# Mutating a nanobody against RsfS

The binder covers a surface of the ribosomal silencing factor RsfS where strands, loops and short stretches of helix meet. Much of this surface is hydrophobic, and a group of acidic side chains lies along one side.

Target sequence: MHIDALKTLVLDALEELKARDIAVLDVSRLTSVTDLMVVASGTSNRHLAALSDKVIQAAKEQGVPPLGVEGEAGADWVLVDLGDLVVHIMLPETRELYDLERLWADLPTDGVALEEEAHGAS

The starting design is a nanobody (VHH) of 113 residues: QVQLVESGGGLVQPGRSLRLSCAASGYTFRFLALAWYRQAPGKQRELVASINFDGSTNYADSVKGRFTISRDNGKNTVYLQMNSLKPEDTAVYYCNVPGMGYWGQGTQVTVSS

In silico complex, binder last:
């Protein structure tokens, strides 16, 4: 599936279930393992689960089964790895605490943020 | 699901150093935040240090300047370098994936003369 179509699929799923503060980051310069990172907030642990399930189901229906899903029941942070696109779905407090917004501090919130430094050099 | 295994704990004298390791399984490590927590006898578990997937770090005030968290995405491993150890650093240290509910079994660190 083309990355633009995959992005649209994920955004539509998140918007259908009323995810908040959806951001799309082009991380291709930060890592070679994925191209886009989508970050969204939910209002409760149950809402995070519903959002992740919707993304997973929508991806499976289009022949893109997740490579991995992380986050136990009741988690404050769920990750869905779709290969070229990774989705992070978080409670707002968790999102603030783990400083994901720092990746966007130099850019307007209506755009894709890029980090110039590669932290995955290991 | 990711599994976490800590190692490197032990008994050391005050002022000495230890390096803890946390090996993670699975394919998602480079997308995860990782953290070290500790729990001393009779106390609540507390955050010591965290590292995001982009390498940015955060530290508890009690360990700033003495402890350094780092990660090696090629080895699926996070480290805690603990310098200038004090008796109050004595605790079981746990590796954790923040917000996702994943915890290691813990490794004991004892700082005693």
């Amino acid at each position: 599936m083309h990355i633009d179509a995959l992005k649209t699929l994920v955004l539509d799923a998140l918007e259908e279930l009323k995810a908040r503060d959806i951001a799309v980051l082009d991380v291709s310069r930060l890592t070679s393992v994925t191209d886009l990172m989508v970050v969204a907030s939910g209002t409760s642990n149950r809402h995070l689960a519903a959002l992740s399930d919707k993304v997973i189901q929508a991806a499976k229906e289009q022949g893109v089964p997740p490579l991995g899903v992380e986050g136990e029941a009741g988690a404050d942070w769920v990750l869905v790895d779709l290969g070229d696109l990774v989705v992070h779905i978080m409670l707002p407090e968790t999102r603030e605490l783990y400083d994901l917004e720092r990746l966007w501090a130099d850019l307007p919130t209506d755009g894709v943020a890029l980090e110039e430094e590669a932290h995955g050099a290991s | 699901q990711v599994q976490l295994v800590e190692s490197g704990g032990g008994l050391v004298q005050p002022g000495r150093s230890l390096r803890l390791s946390c090996a993670a399984s699975g394919y998602t490590f480079r997308f995860l935040a990782l953290a070290w927590y500790r729990q001393a006898p009779g106390k609540q578990r507390e955050l010591v240090a965290s590292i995001n997937f982009d390498g940015s770090t955060n530290y508890a005030d009690s360990v700033k300047g003495r402890f350094t968290i780092s990660r090696d995405n090629g080895k699926n491993t996070v480290y805690l370098q603990m310098n200038s150890l004090k008796p109050e650093d004595t605790a079981v240290y746990y590796c954790n994936v923040p917000g996702m509910g994943y915890w290691g079994q813990g490794t004991q660190v004892t700082v005693s003369s």

Numbering is sequential along each chain, with no antibody scheme applied. The structures here are computed rather than measured, so every effect on binding is a prediction. Each round mutates the best design so far, called the parent. Mutated residues always belong to the binder, and the partners they touch belong to the target.

## Round 1: D54E/P98F

Asp54 in CDR2 rests against target Leu103, and Pro98 in CDR3 against target Tyr98. Is D54E/P98F a better binder, a worse binder, or equivalent?

Prediction: A worse binder. The variant has no reliable placement on the target. Replacing proline with a bulky ring may disturb CDR3, but the two mutations cannot be judged separately.

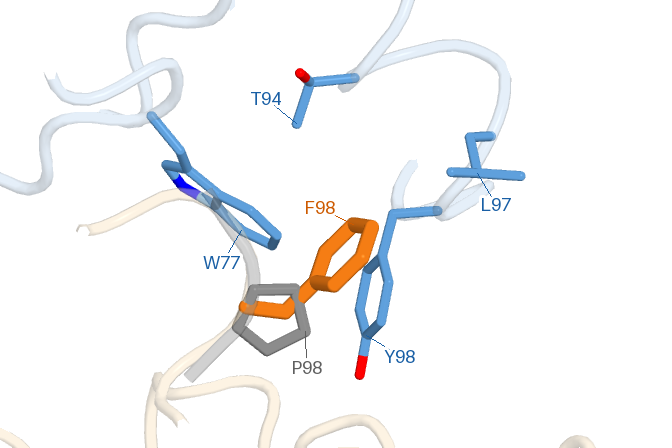
P98F is shown near target Trp77, Thr94, Leu97 and Tyr98, with the old side chain gray, the new one orange and target residues blue. The close-ups each come from a single predicted structure, whose polar contacts are dashed; only those that persist from model to model count as bonds in the text.

## Round 2: Y102N

Tyr102 in CDR3 lies along target Glu70, Gly71 and Glu72, hydrogen-bonding to Glu70 and the Gly71 backbone. Does Y102N weaken binding?

Prediction: Yes, greatly. No dependable bound structure emerges. Asparagine can form hydrogen bonds, but probably lacks the reach and broad face that let tyrosine span this segment.

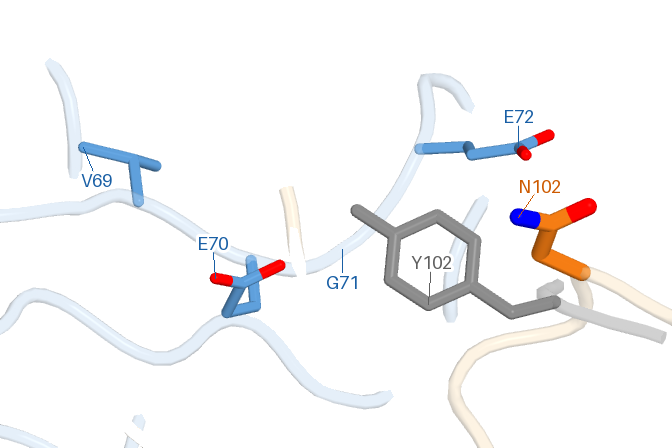
Y102N is shown beside target Val69, Glu70, Gly71 and Glu72.

## Round 3: F31W

Phe31 in CDR1 sits among target Val33, Thr34, Leu79 and Val86. Would the F31W variant outcompete the parent for the target?

Prediction: Yes, plausibly it would, and it becomes the parent. Trp31 keeps Thr34, Leu79 and Val86, leaves Val33, and reaches Thr31 and Met37. The binder shifts, bringing its Thr28 against target Gly68 and Leu79 and letting its Arg30 hydrogen-bond to target Thr31. The larger ring likely fills this mostly nonpolar patch more completely.

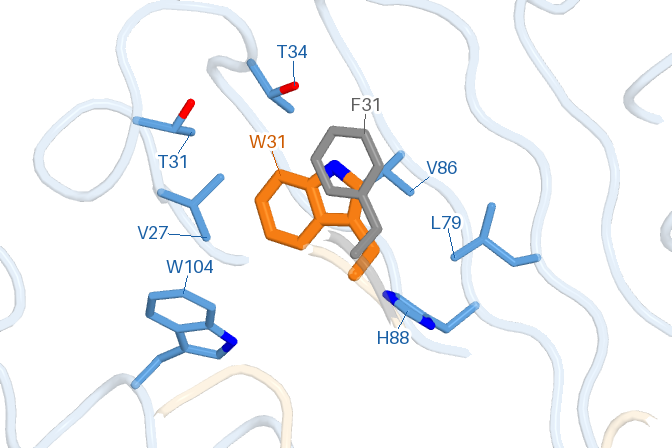
F31W is shown among target residues including Thr31, Thr34, Leu79 and Val86.

## Round 4: N52K/G101Y

Asn52 in CDR2 hydrogen-bonds to the backbone of target Tyr98 and touches Leu103, while Gly101 in CDR3 only grazes Glu72. Can you tell whether N52K/G101Y compromises binding?

Prediction: Yes, severely. The binder's position becomes uncertain. Lysine may be too long to reproduce the backbone hydrogen bond, or tyrosine may crowd a turn that suits glycine.

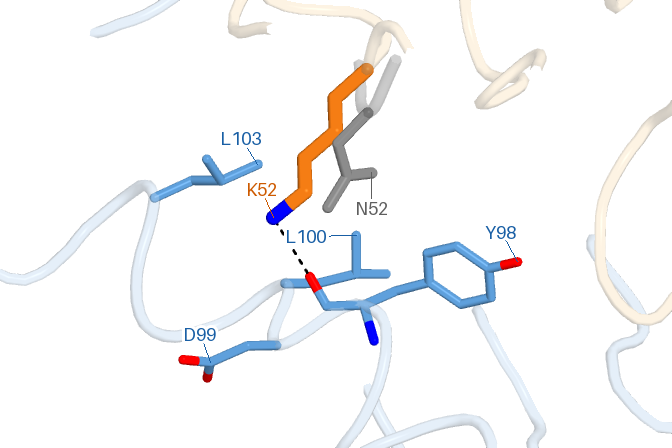
N52K is shown with target Tyr98, Asp99, Leu100 and Leu103.

## Round 5: G99R/Y102L

Gly99 in CDR3 forms backbone-to-backbone hydrogen bonds with target Asp76 and Trp77, and Tyr102 holds the stretch from Glu70 to Glu72. Does G99R/Y102L bind better, worse, or about the same?

Prediction: Much worse. No credible complex is found. Leucine cannot make tyrosine's side-chain hydrogen bonds, which could explain the loss, so arginine's part remains unclear.

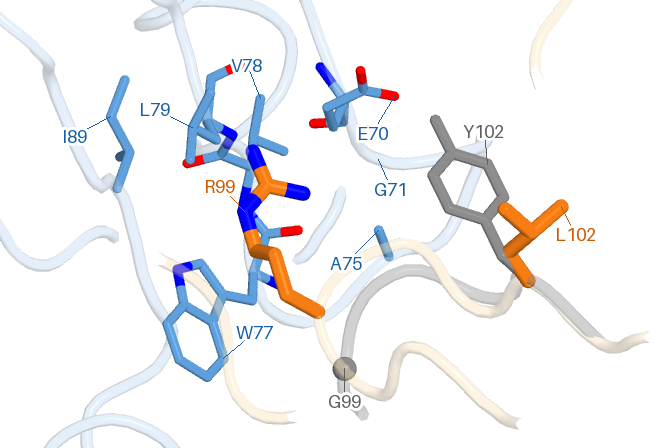
G99R/Y102L is overlaid on the parent's pose, near target Glu70, Gly71, Trp77 and Leu79.

## Round 6: D54G/G99K

Asp54 leans on target Leu103, and Gly99 pairs with the backbone of Asp76 and Trp77. Does D54G/G99K weaken binding?

Prediction: Yes, by a wide margin. The variant has no well-defined pose. Glycine removes the side chain that met Leu103, and lysine adds a long, charged one near the backbone pairing. Either could be responsible.

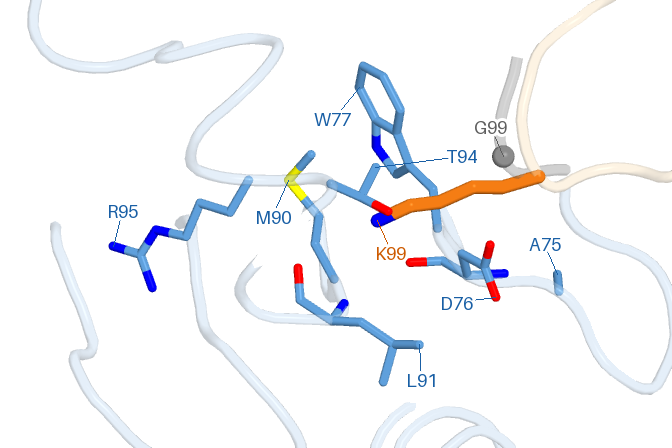
G99K is overlaid on the parent's pose, near target Asp76, Trp77, Thr94 and Arg95.

## Round 7: G99E

Here Gly99, the backbone partner of target Asp76 and Trp77, changes alone. Would the G99E variant outcompete the parent?

Prediction: No, plausibly it would lose badly. It cannot be positioned with confidence. A likely reason is repulsion, since glutamate would bring a negative charge close to target Asp76.

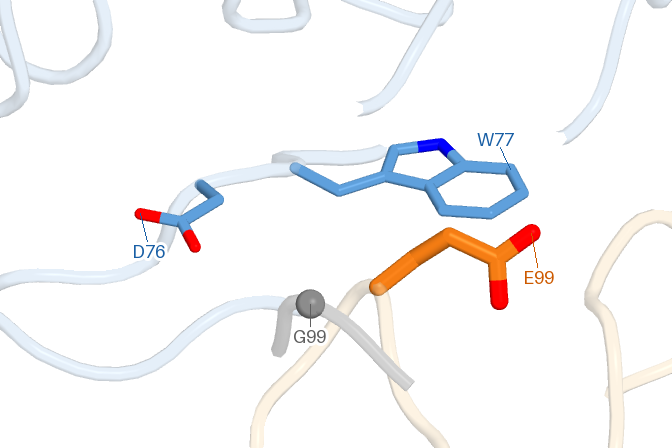
G99E is overlaid on the parent's pose beside target Asp76 and Trp77.

## Round 8: G101Y/Y102N

Gly101 brushes target Glu72, while Tyr102 hydrogen-bonds to Glu70 and the Gly71 backbone. Does G101Y/Y102N compromise binding?

Prediction: Yes, heavily. The bound arrangement is unresolved. Y102N alone has a similar effect on the starting design, and a tyrosine one position earlier apparently cannot stand in for the lost ring.

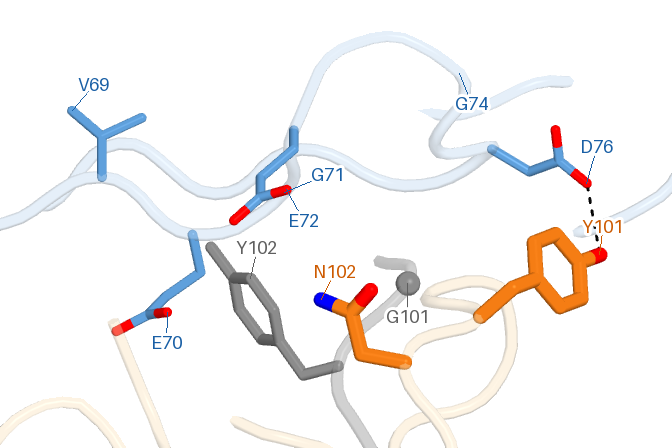
G101Y/Y102N is shown with target Glu70, Gly71, Glu72 and Asp76.

## Round 9: D54K

Asp54 contacts target Leu103, and this mutation reverses its charge. Is D54K a better binder, a worse binder, or equivalent?

Prediction: A worse binder. Lys54 lies against target Trp104 instead of Leu103. The long side chain may fit this loop less snugly, though the contacts do not settle whether shape or charge matters more.

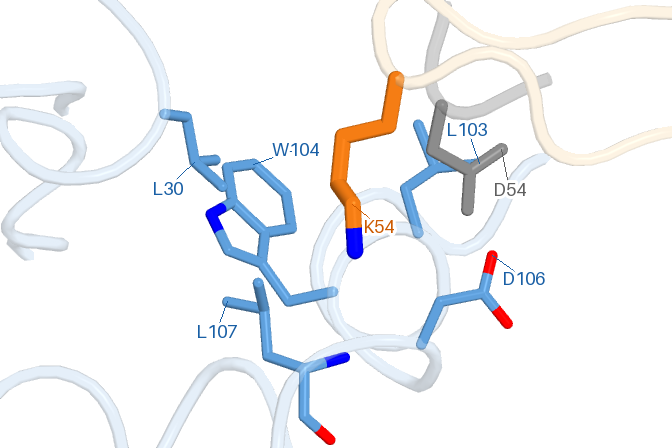
D54K is shown near target Leu103, Trp104 and Asp106.

## Round 10: A33V/G99F

Ala33 in CDR1 nestles against target Trp77 and Tyr98, and Gly99 bonds to the backbone of Asp76 and Trp77. Does A33V/G99F weaken binding?

Prediction: Yes, it does. Val33 keeps alanine's partners. Phe99 retains the backbone bonds and adds contact with Asp76, Trp77, Thr94, Leu97 and Tyr98, but binder Pro98 loses target Tyr98. Two enlarged side chains may crowd the same aromatic pair, so extra contact need not mean a better fit.

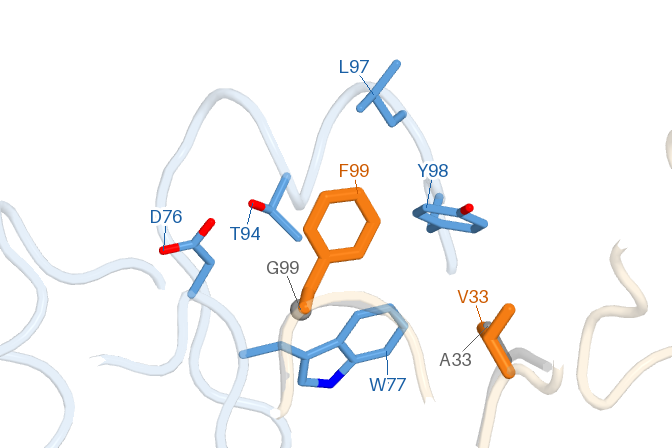
A33V/G99F is shown with target Asp76, Trp77, Thr94, Leu97 and Tyr98.

## Round 11: D54M/M100T

Asp54 touches target Leu103. Met100 in CDR3 lies against Glu70, Gly71 and Trp77 and shares a backbone hydrogen bond with Glu72. Would the D54M/M100T variant outcompete the parent?

Prediction: No, plausibly it would fall far behind. No trustworthy pose results. Short, branched threonine may fail to fill methionine's space, although D54M could also contribute.

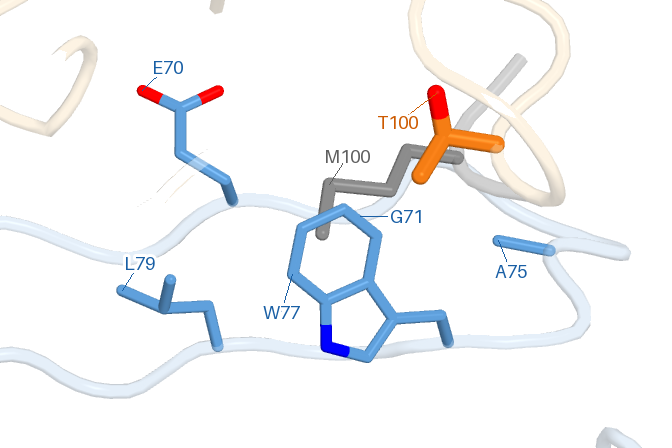
M100T is shown near target Glu70, Gly71, Trp77 and Leu79.

## Round 12: Y27N/F53L

Tyr27 in CDR1 makes only marginal contact with target Asp81, while Phe53 in CDR2 meets Met37, Leu100 and Trp104. Can you tell whether Y27N/F53L compromises binding?

Prediction: It doesn't; it strengthens it greatly, and both mutations join F31W in the parent. Asn27 remains marginal to Asp81, and Leu53 now touches Trp77 and Leu100. A smaller hydrophobic side chain may settle more easily here, but neither mutation is tested alone, so the credit stays with the pair.

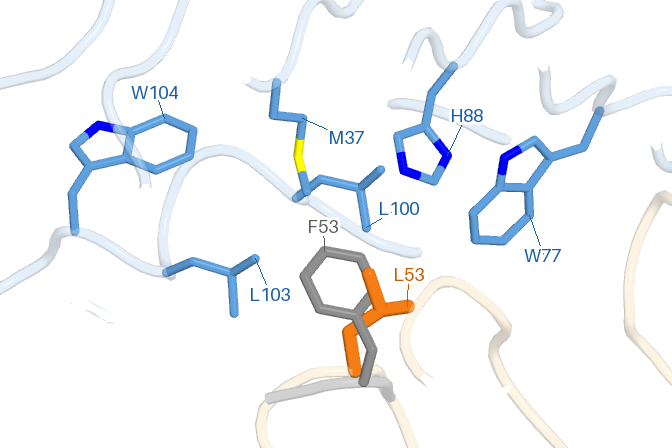
F53L is shown among target Met37, Trp77, Leu100, Leu103 and Trp104.

## Round 13: N52Y/G99K

Asn52 hydrogen-bonds to the backbone of target Tyr98, and Gly99 to that of Asp76 and Trp77. Does N52Y/G99K bind better, worse, or about the same?

Prediction: Much worse. Tyr52 touches target Tyr98 without the hydrogen bond. Lys99 keeps the backbone pairing and lies against Asp76, Trp77, Thr94 and Tyr98. The lost bond is a plausible cause, though lysine may carry its own cost.

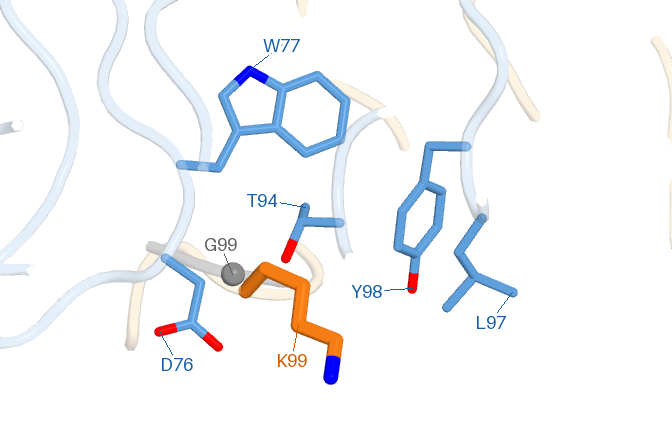
G99K is shown with target Asp76, Trp77, Thr94, Leu97 and Tyr98.

## Round 14: L32N/G99E

Leu32 in CDR1 skims target Glu70 and Leu79, and Gly99 pairs with Asp76 and Trp77. Does L32N/G99E weaken binding?

Prediction: Yes, sharply. The variant finds no convincing placement. G99E alone does the same to an earlier parent, so repulsion from Asp76 may be explanation enough, leaving the effect of L32N unknown.

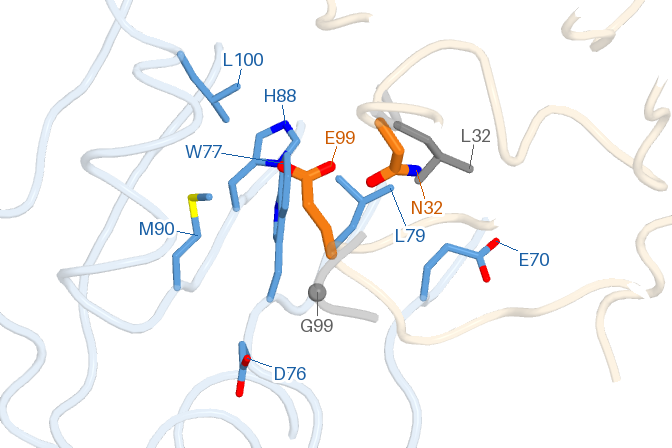
L32N/G99E is overlaid on the parent's pose, near target Glu70, Asp76, Trp77 and Leu79.

## Round 15: D54N/G99H

Asp54 rests on target Leu103, and Gly99 holds Asp76 and Trp77 through its backbone. Would the D54N/G99H variant outcompete the parent?

Prediction: Yes, plausibly it would, and both mutations are carried forward. Asn54 hydrogen-bonds to the Leu103 backbone and touches Leu103 and Trp104. His99 preserves the backbone pairing, adds a hydrogen bond to Asp76, and fits against Asp76, Trp77, Thr94 and Tyr98. Binder Leu32 also gains contact with target Glu70, and binder Asn52 with Leu103.

Both new side chains can donate hydrogen bonds that the old ones could not. That may explain the gain, though their shares are unknown.

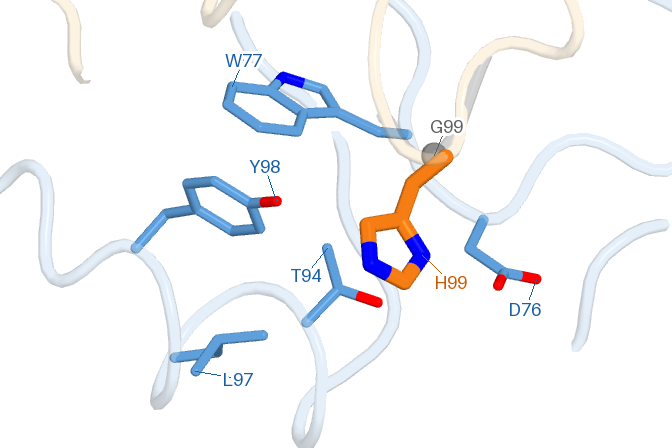
G99H is shown with target Asp76, Trp77, Thr94, Leu97 and Tyr98.

## Round 16: N52S/Y102L

Asn52 bonds to the backbone of target Tyr98 and touches Leu103. Tyr102 covers Glu70 through Glu72, with hydrogen bonds to Glu70 and Gly71. Does N52S/Y102L compromise binding?

Prediction: Yes, severely. Ser52 has no lasting contact, and Leu102 keeps only Glu72. Binder Leu53 trades target Trp104 for Trp77, while Asn54 loses Trp104 and its bond to Leu103. The shorter side chains probably loosen CDR2 and CDR3 together.

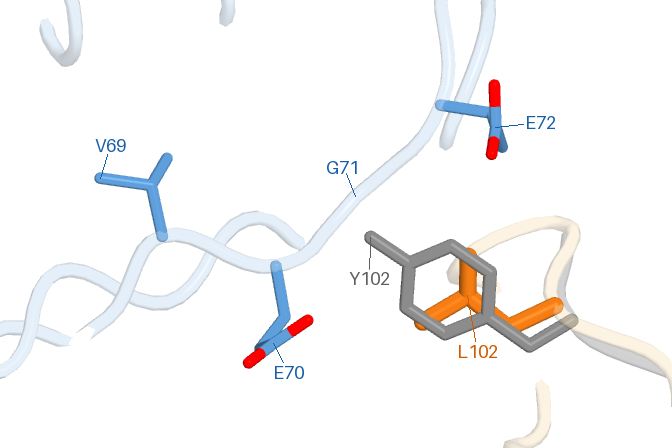
Y102L is shown beside target Val69, Glu70, Gly71 and Glu72.

## Round 17: R30T/G101D

Arg30 in CDR1 lightly touches target Leu30 and Thr31, and Gly101 just reaches Glu72. Is R30T/G101D a better binder, a worse binder, or equivalent?

Prediction: A much worse binder. Neither new residue holds a steady contact. Binder Met100 loses its backbone bond to target Glu72, while Leu53 picks up Trp77. Aspartate near acidic Glu72 may displace CDR3, but a cost from losing arginine cannot be excluded.

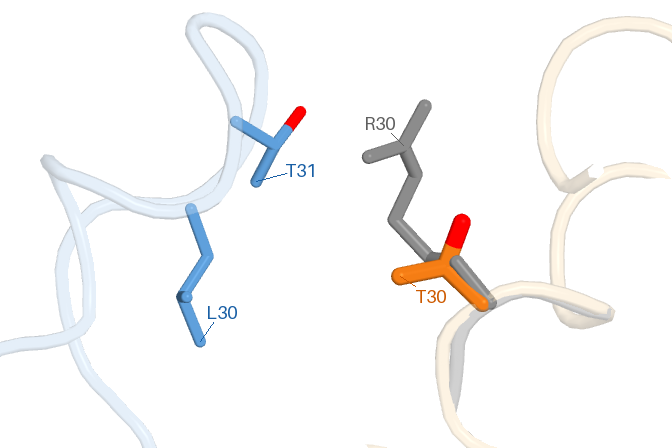
R30T is shown near target Leu30 and Thr31.

## Round 18: M100L

Met100 fits against target Glu70, Gly71 and Trp77, with a backbone hydrogen bond to Glu72. Does M100L weaken binding?

Prediction: Yes, greatly. Leu100 keeps all these contacts. Elsewhere, binder Arg30 gains a hydrogen bond to target Thr31, and Leu32 loses Glu70. These small differences do not explain so large a drop. Methionine's flexible, unbranched chain may suit the space better than branched leucine or threonine.

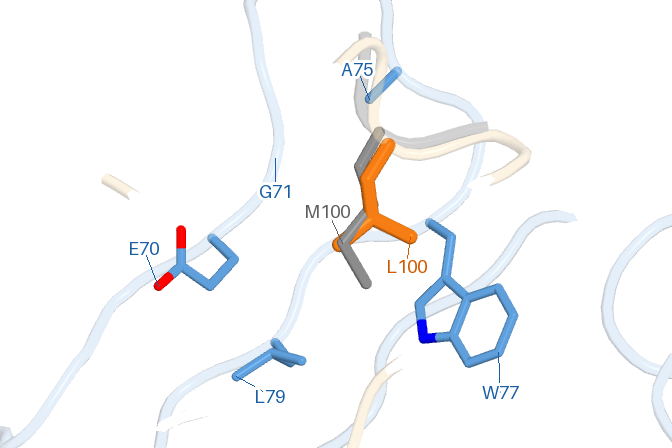
M100L is shown near target Glu70, Gly71, Trp77 and Leu79.

## The final design

The best design overall comes from round 15 and carries Y27N/F31W/F53L/D54N/G99H. It is predicted to bind far better than the starting design, with a confidently modeled interface.

Final sequence: QVQLVESGGGLVQPGRSLRLSCAASGNTFRWLALAWYRQAPGKQRELVASINLNGSTNYADSVKGRFTISRDNGKNTVYLQMNSLKPEDTAVYYCNVPHMGYWGQGTQVTVSS

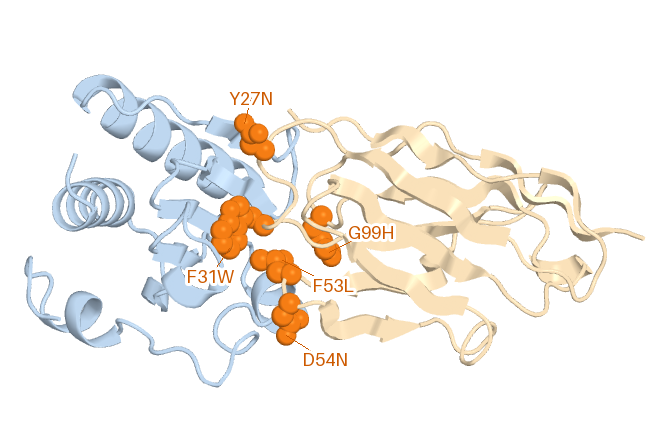
The whole final complex is shown with the target pale blue, the binder pale orange, and side chains that differ from the start as orange spheres.

## What this target wants

In CDR1, the predictions favor a large aromatic at binder position 31, where tryptophan covers target Val27, Thr31, Thr34, Met37, Leu79 and Val86. Alanine at 33 and proline at 98 in CDR3 stay against target Tyr98, though larger replacements are tested only in pairs.

In CDR2, they favor asparagine at 52 and 54, each bonding to target backbone. Between them, a moderately sized hydrophobic residue, Leu53, meets target Leu100, Leu103 and Trp104. The evidence for all three comes from paired mutations.

In CDR3, they favor intact backbone bonds to target Glu72, Asp76 and Trp77, with histidine at 99 as a partner for Asp76, methionine at 100 and tyrosine at 102. Binder Gln1, Val2 and Thr28 also help hold target Glu70 and Glu72. Glycine is the cautious choice at 101, since every variant replacing it, always alongside another mutation, is predicted to bind far worse.

The clearest things to avoid, each predicted to weaken binding on its own, are glutamate at 99, leucine at 100, asparagine at 102 and lysine at 54.